Student: How does an antibody grip a site where greasy leucines and isoleucines lie beside acidic side chains and exposed backbone? That is the problem posed by this target, an iron-sulfur cluster biosynthesis protein from Actinospicaceae.

The target is: MLALTDTAVGVIHDLTTQPGLPDGTGLRIAPQAGDNGVGPAFALSLSQAPQAADEVIETADTRVYLEPGVAQQLDDKVLDAHIDEQGEIAFLISQQQPPHTPWQGE

The starting antibody Fv is: VH: QVQLVQSGAEVKKPGASVKVSCKASGYTSTNYFIHWVRQAPGQGLEWVGWISFYNGKTFYAQKFRGRVTMTRDTSISTAYMELSRLRSDDTAVYYCARLYRFKNIKLNPLFPWGRGTLVTVSS VL: QAVLTQPPSVSGAPGQRVTISCTGSSSNIGAGNGVHWYQQLPGTAPKLLIYENNLRASGVPDRFSGSKSGTSASLAITGLQAEDEADYYCQSWDDSLNRAVFGGGTQLTVL

Structure prediction before any mutation:
Amino acid sequence: MLALTDTAVGVIHDLTTQPGLPDGTGLRIAPQAGDNGVGPAFALSLSQAPQAADEVIETADTRVYLEPGVAQQLDDKVLDAHIDEQGEIAFLISQQQPPHTPWQGE
Amino acid sequence: QVQLVQSGAEVKKPGASVKVSCKASGYTSTNYFIHWVRQAPGQGLEWVGWISFYNGKTFYAQKFRGRVTMTRDTSISTAYMELSRLRSDDTAVYYCARLYRFKNIKLNPLFPWGRGTLVTVSS
Amino acid sequence: QAVLTQPPSVSGAPGQRVTISCTGSSSNIGAGNGVHWYQQLPGTAPKLLIYENNLRASGVPDRFSGSKSGTSASLAITGLQAEDEADYYCQSWDDSLNRAVFGGGTQLTVL
Repeated sequence: MLALTDTAVGVIHDLTTQPGLPDGTGLRIAPQAGDNGVGPAFALSLSQAPQAADEVIETADTRVYLEPGVAQQLDDKVLDAHIDEQGEIAFLISQQQPPHTPWQGE
Repeated sequence: QVQLVQSGAEVKKPGASVKVSCKASGYTSTNYFIHWVRQAPGQGLEWVGWISFYNGKTFYAQKFRGRVTMTRDTSISTAYMELSRLRSDDTAVYYCARLYRFKNIKLNPLFPWGRGTLVTVSS
Repeated sequence: QAVLTQPPSVSGAPGQRVTISCTGSSSNIGAGNGVHWYQQLPGTAPKLLIYENNLRASGVPDRFSGSKSGTSASLAITGLQAEDEADYYCQSWDDSLNRAVFGGGTQLTVL
């Protein structure tokens, strides 16, 4: 299952719970279509509900919807968000750490 | 409920300055941008500029450079737009709107909007 | 001059279908940036109608729909009603200009 950092949860929550958005709005991750045939890129969009067979991740009133193929590709990954010096937000996908001594995982 | 609350209407004479405020209410984050957009009577939407609420960096439309200053006060969650040397064609409703800026995805909704601040410039 | 191109006006009779186009370029809509639509009734602020190309804001009836293809987007209104008479604006992001960009607006008249 894709893991979310606290920063990513916070950003997604802010995006998906704004006034005027329907209840059930979440961030959907799907394959990016129509690129130049470069390796897989993920498209992130707002979605009002999961599509059929989407994997649903729900935490702290935050919803992420994963296209089924994407859900399999991201099963061992972490979605993080980084805020740079310009205040721009970058979503990052990285490998989950293998289980090992927790005191090294800061 | 998050919302943008703007200051009240202003009547100014040509040559004066006006400062419009936009208070973010109910927000938990400062990592967004405030866009200022105006609409003259019977006209379309015209972008004035944006300010990063995170670090105060600004970007202005060429038309307004030298006359507009955007600032923010993080302690009261408020953004400001000041327009100087007002002319009659600056008469418009001035809106603020929020946007999160992303580097590596195409998710850029301009939402929510303030209700607008009417600025009237007349002699 | 608006960065996105919309027709200045469209009209339709009650019950008919109308569409409003929004044409951009490779630096905005064609770069994959989302398209958002706003309804503006006379004397009011723009109200979010459609976001992220095809998603309806809360309370927006399903007779409003949006789509995007290539460098263009379209708003469709079916079952046209008198209260749909308003100005409609499209909005996207432009990677080259580093800012939000708008259409010039379309005045919808219900005849």

Tutor: It has to cover the hydrophobic surface while offering partners to the polar groups it buries. All structures and binding outcomes here are computed estimates, and none has been measured. Antibody residues carry HC or LC for heavy or light chain, and unprefixed residues are the target's. Numbering runs sequentially along each chain. Each variant is compared with the reference, the best design so far.

Student: LC Y51, in the framework, rests against L21 and L46. Is binding preserved in the LC Y51R variant?

Tutor: No, it's predicted to be reduced. No reliable pose emerges, so the new contacts are unknown, but a charged arginine probably suits two leucines less well than an aromatic ring does.

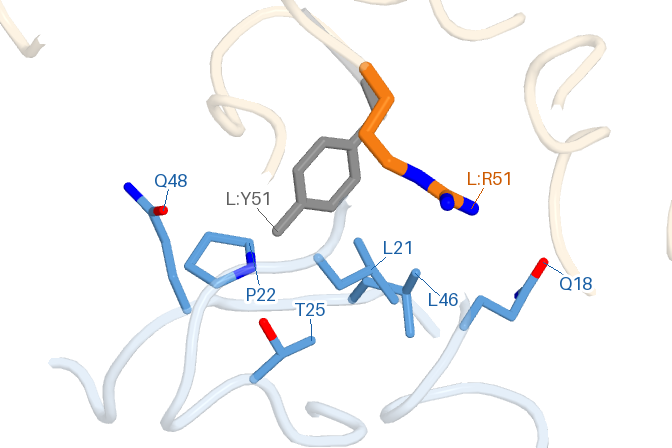
LC Y51R is shown with the old side chain gray, the new one orange, and target residues including L21 and L46 blue. In every panel, a dashed line is a polar contact in that particular model; only those that persist from model to model count as bonds in the text.

Student: HC F33 touches G87, and LC L55 touches L46. HC K103, in CDR-H3, forms a salt bridge with D84, lies against E88 and A90, and pairs its backbone with I89. Is the variant with HC F33Q, HC K103Y and LC L55M going to bind worse?

Tutor: Yes, far worse by prediction, with no dependable pose. Losing the salt bridge is a plausible cause, though any of the three could contribute.

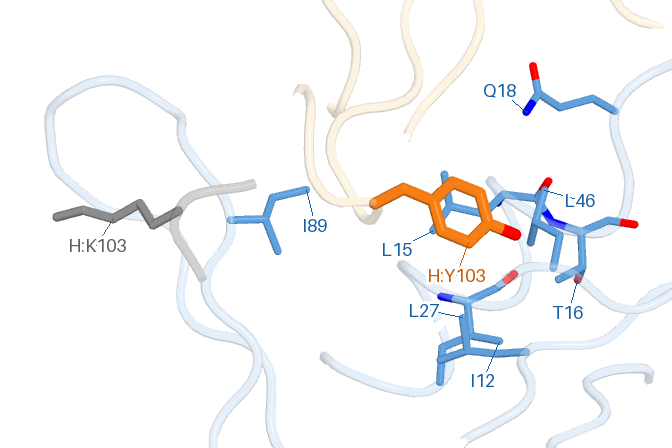
HC K103Y is laid onto the reference pose, with target L15, L27, L46 and I89.

Student: HC T28 has no lasting contact, and HC S52 grazes Q86 and G87. HC R101, in CDR-H3, forms a salt bridge with E88 and a backbone hydrogen bond with I89. Rate HC T28S, HC S52N and HC R101L together as positive, negative or null for affinity.

Tutor: Negative, most likely, and the predicted loss is large. The complex is too uncertain to read. Leucine cannot pair with the charge of E88, which may matter, but its effect isn't isolated.

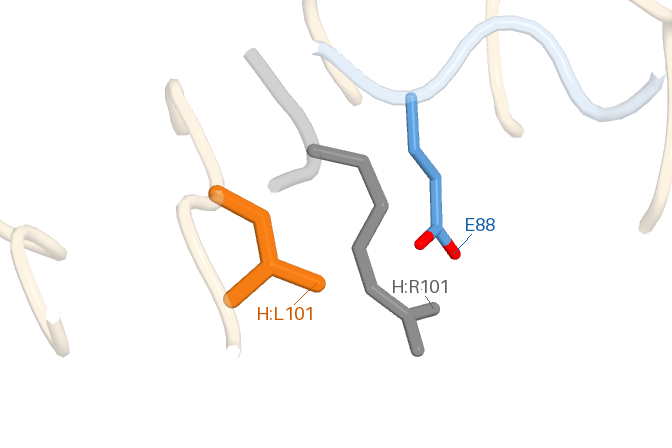
HC R101L is shown with target E88.

Student: Is binding preserved with HC K103E alone, replacing the lysine that pairs with D84?

Tutor: No, predicted binding falls sharply. Without a trustworthy pose the reason is an inference: a carboxylate between D84 and E88 would turn attraction into repulsion.

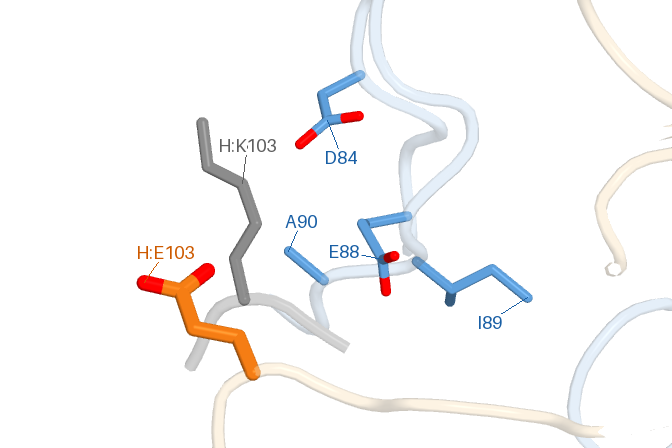
HC K103E is shown with target D84, E88, I89 and A90.

Student: HC N31, in CDR-H1, touches I83, and HC L107, in CDR-H3, touches L46. Is the variant with HC N31R and HC L107D going to bind worse?

Tutor: No, about equally in the prediction, so the reference stays. HC R31 forms a salt bridge with D14, hydrogen-bonds to the G10 backbone and lies along V11, I83 and I89. HC D107 loses hold of L46, and some neighbouring contacts shift or disappear. A gain at one position may offset a loss at the other.

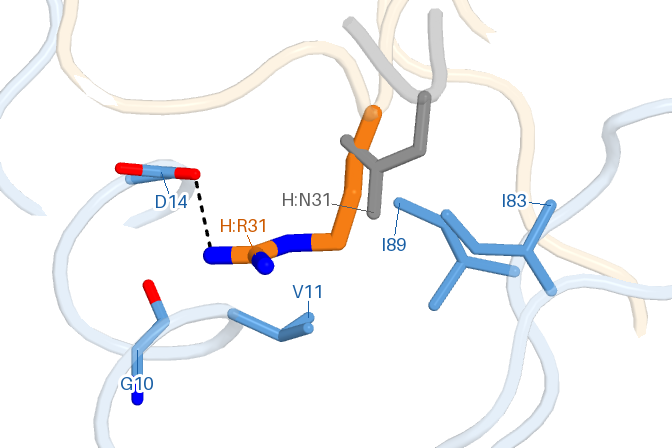
HC N31R is shown with target G10, V11, D14, I83 and I89.

Student: In CDR-H3, HC Y100 hydrogen-bonds to D14 and leans on L15 and I89, HC R101 pairs with E88, and HC F111 covers Q18, P19 and L21. How do you rate HC Y100R, HC R101H and HC F111Y together?

Tutor: Strongly negative, the prediction suggests, and no clear pose remains. The variant gives up both a ring over hydrophobic residues and a dependable charge beside E88, and either could be costly.

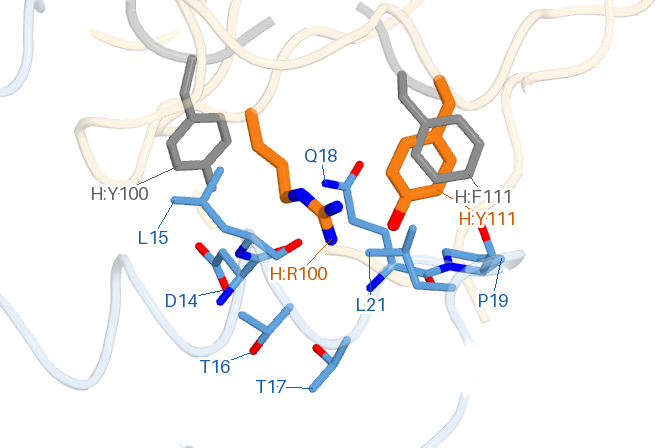
HC F111Y and HC Y100R are laid onto the reference pose, with target D14, L15, Q18, P19 and L21.

Student: Is binding preserved with HC T28S, HC K103G and LC L55D? The threonine has no regular partner, the lysine pairs with D84, and the leucine meets L46.

Tutor: No, it's predicted to be greatly reduced, and the placement is unreliable. Glycine removes the charge and may loosen the loop, while aspartate is a poor neighbour for L46. Their effects can't be separated here.

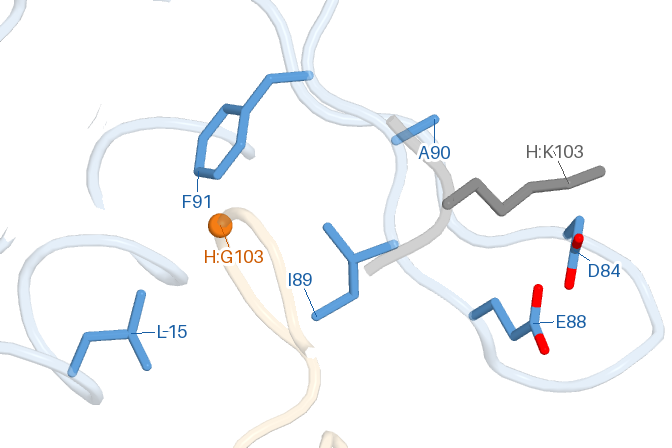
HC K103G is laid onto the reference pose, with target D84, E88, I89 and A90.

Student: HC N55, in CDR-H2, hydrogen-bonds to the E85 backbone and touches Q86. HC F111 and LC Y51 both meet L21. Is the variant with HC N55R, HC F111H and LC Y51M going to bind worse?

Tutor: Yes, it's expected to bind worse. There is no firm pose to explain why, though a disturbed hydrogen bond or poorer cover for L21 and L46 could contribute.

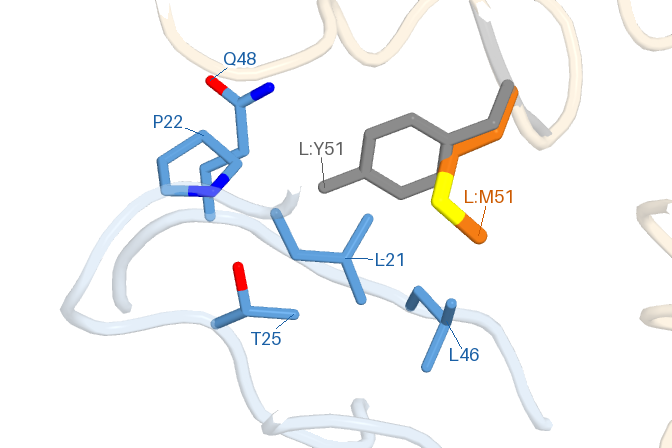
LC Y51M is laid onto the reference pose, with target L21, P22, L46 and Q48.

Student: HC R101 and HC K103 pair with E88 and D84, while HC N104 touches A90 and hydrogen-bonds to the F91 backbone. Rate the combination of HC R101P, HC K103R and HC N104S.

Tutor: Very negative for predicted affinity, with the pose unresolved. Proline lacks both a charge and a backbone NH, so it could upset pairing with the target strand. This doesn't tell us whether HC K103R alone is tolerated.

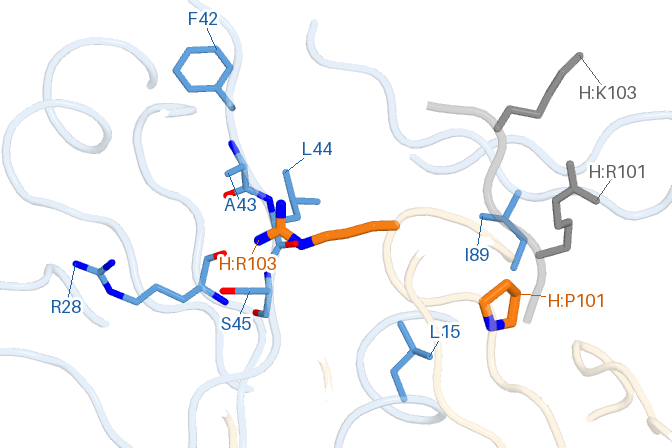
HC K103R and HC R101P are laid onto the reference pose, with target L15, L44 and I89.

Student: Is binding preserved with HC R101H and HC F111L, which replace the partner of E88 and the ring over Q18, P19 and L21?

Tutor: No, computed binding is much weaker, and no convincing complex forms. Histidine is mostly uncharged at neutral pH, so it probably serves E88 poorly, although the leucine may share the blame.

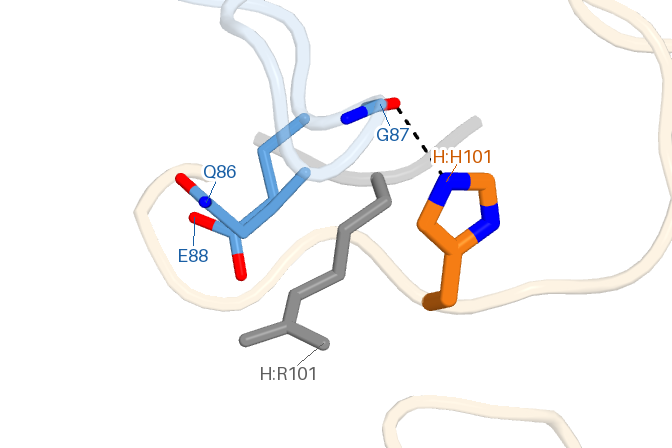
HC R101H is shown with target Q86, G87 and E88.

Student: Is HC R101I alone, in place of the arginine beside E88, going to bind worse?

Tutor: Yes, far worse in the prediction, which shows that this position matters by itself. The pose is uncertain, but the simplest inference is that E88 needs a positive partner. That also fits the leucine, histidine and proline variants.

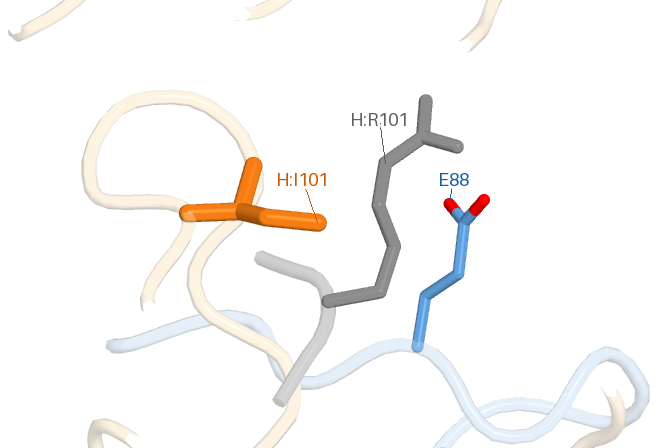
HC R101I is laid onto the reference pose, with target E88.

Student: LC A57, in CDR-L2, only brushes G20 and P22. Is LC A57E positive, negative or null?

Tutor: Negative, most likely, with a large predicted loss and no reliable pose. Such faint contacts don't explain it. Perhaps a larger, charged side chain cannot fit so near the target loop.

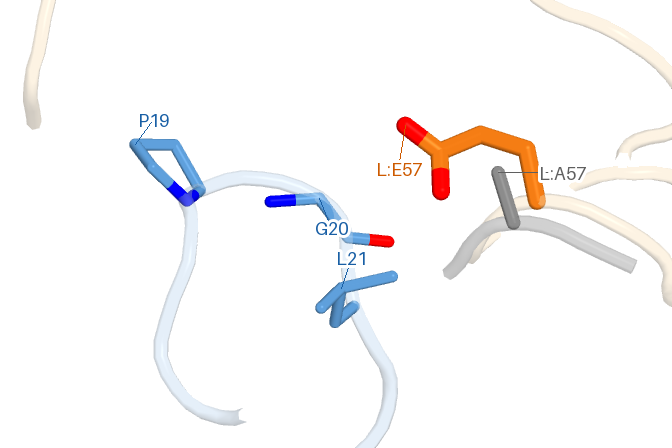
LC A57E is shown with target P19, G20 and L21.

Student: HC T28 has no stable contact, HC S52 skims Q86 and G87, and HC N104 meets A90 and the F91 backbone. Is binding preserved with HC T28R, HC S52T and HC N104M?

Tutor: No, it's expected to be reduced, and the new contacts can't be assigned. Methionine cannot reproduce the asparagine's side-chain hydrogen bond, which is one possible cause among several.

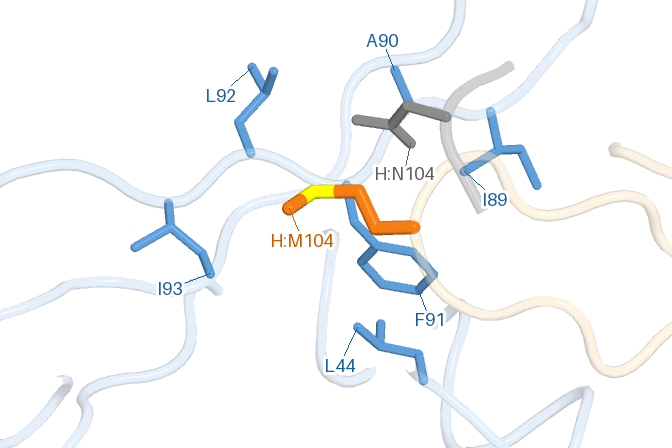
HC N104M is laid onto the reference pose, with target L44, A90 and F91.

Student: HC T28S and HC R101K replace that same threonine and the arginine paired with E88. Is this variant going to bind worse?

Tutor: No, it's predicted to bind better, and it becomes the reference. HC K101 keeps the E88 salt bridge and the backbone bond to I89. HC S28 touches G10 and hydrogen-bonds to H13, and its backbone and that of HC S29 bond to D14. HC P112 also meets P19, while contacts with Q86 and P22 lapse. Lysine apparently supplies the needed charge as CDR-H1 settles against the target helix, but neither substitution can take sole credit.

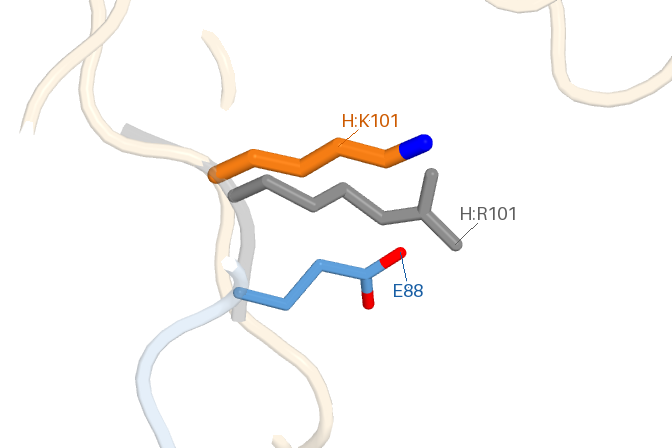
HC R101K is shown with target E88.

Student: In this reference, HC F33 in CDR-H1 rests on G87, and HC Y100 engages D14, L15 and I89. Rate HC F33I with HC Y100L.

Tutor: Strongly negative in the prediction, without a credible pose. Two rings become smaller aliphatic groups, and the hydroxyl available to D14 disappears. Hydrophobicity alone is apparently not enough for at least one of these positions.

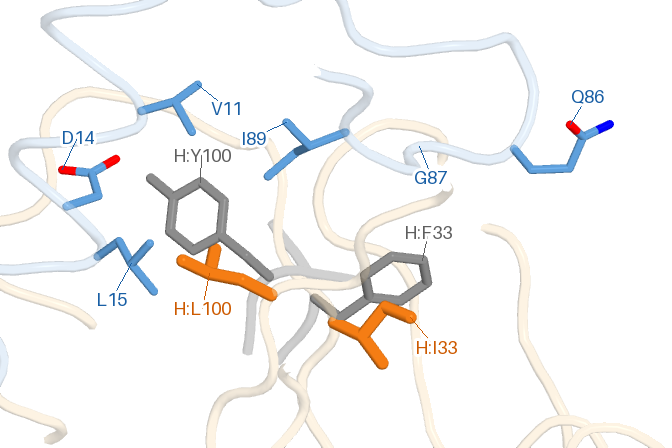
HC Y100L and HC F33I are shown with target D14, L15, G87 and I89.

Student: HC F111 now lies against Q18 and L21. Is binding preserved in the HC F111N variant?

Tutor: Preserved and improved, by prediction, so this becomes the reference. HC N111 hydrogen-bonds to the P19 backbone. HC K103 gains packing against D84 and HC N104 against F91, although HC S28 loses its hydrogen bonds. A small amide probably suits the exposed backbone of this loop better than a bulky ring does.

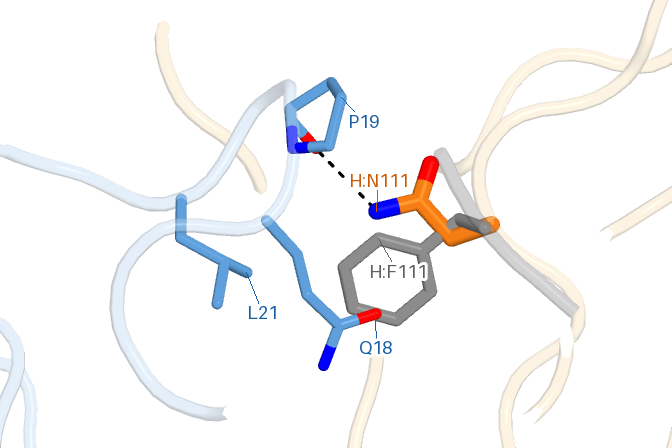
HC F111N is shown with target Q18, P19 and L21.

Student: HC F33 touches G87. In CDR-H3, HC I105 sits against L44 and F91, and HC P109 has no persistent contact. Is the variant with HC F33Y, HC I105M and HC P109L going to bind worse?

Tutor: No, it's predicted to bind far better, and all three substitutions enter the reference. HC Y33 hydrogen-bonds to the Q86 backbone, HC M105 reaches L15, L27, L44 and S45, and HC L109 just grazes Q18. Flexible methionine may fill the leucine-lined patch better than branched isoleucine, while tyrosine adds a hydroxyl without giving up the ring. Removing proline could also relax the loop, so the individual shares are unknown.

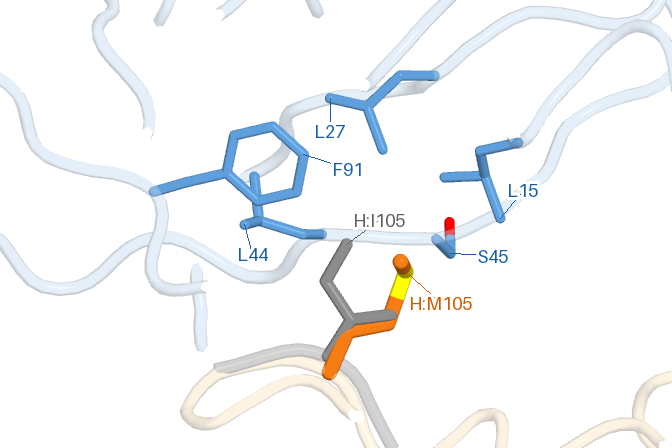
HC I105M is shown with target L15, L27, L44, S45 and F91.

Student: HC L107 rests on L46. Rate HC L107I as positive, negative or null.

Tutor: Null, most likely, for predicted affinity, so the reference stays. HC I107 touches both L15 and L46, and HC M105 picks up F91, while HC N31 loses I89. These similar side chains seem to do much the same job.

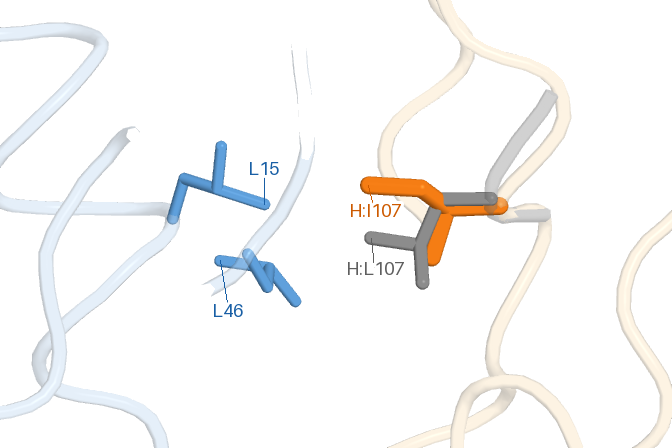
HC L107I is shown with target L15 and L46.

Student: Which design comes out best overall?

Tutor: The one carrying HC T28S, HC F33Y, HC R101K, HC I105M, HC P109L and HC F111N, with LC unchanged. It is predicted to bind far better than the start, and its interface is modelled with confidence.

Its sequence is: VH: QVQLVQSGAEVKKPGASVKVSCKASGYSSTNYYIHWVRQAPGQGLEWVGWISFYNGKTFYAQKFRGRVTMTRDTSISTAYMELSRLRSDDTAVYYCARLYKFKNMKLNLLNPWGRGTLVTVSS VL: QAVLTQPPSVSGAPGQRVTISCTGSSSNIGAGNGVHWYQQLPGTAPKLLIYENNLRASGVPDRFSGSKSGTSASLAITGLQAEDEADYYCQSWDDSLNRAVFGGGTQLTVL

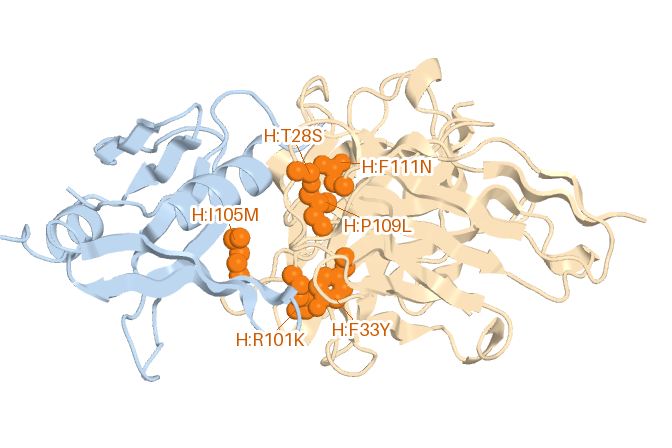
The whole final complex is shown with the target pale blue, the antibody pale orange, and side chains that differ from the start as orange spheres.

Student: What does this target want from a binder, then?

Tutor: The predictions favor a CDR-H3 that pairs its backbone with I89 and brings positive side chains to the acidic residues nearby. In the final model, HC K101 lies against E88 and HC K103 forms a salt bridge with D84. They also favor hydrophobic cover, with HC F102 on L15, I89 and F91, HC M105 among the leucines, and HC L107, LC Y51 and LC L55 around L46. HC Y100 keeps a ring against D14 and I89.

Around that core, the favored design offers hydrogen bonds to exposed target backbone through HC Y33, HC N55, HC N104 and HC N111, though only the last is supported by a single substitution.

The clearest things to avoid, by prediction, are an uncharged residue at HC 101, glutamate at HC 103 or LC 57, and arginine at LC 51. Trading the rings at HC 33 and HC 100 together for aliphatic side chains is also disfavored.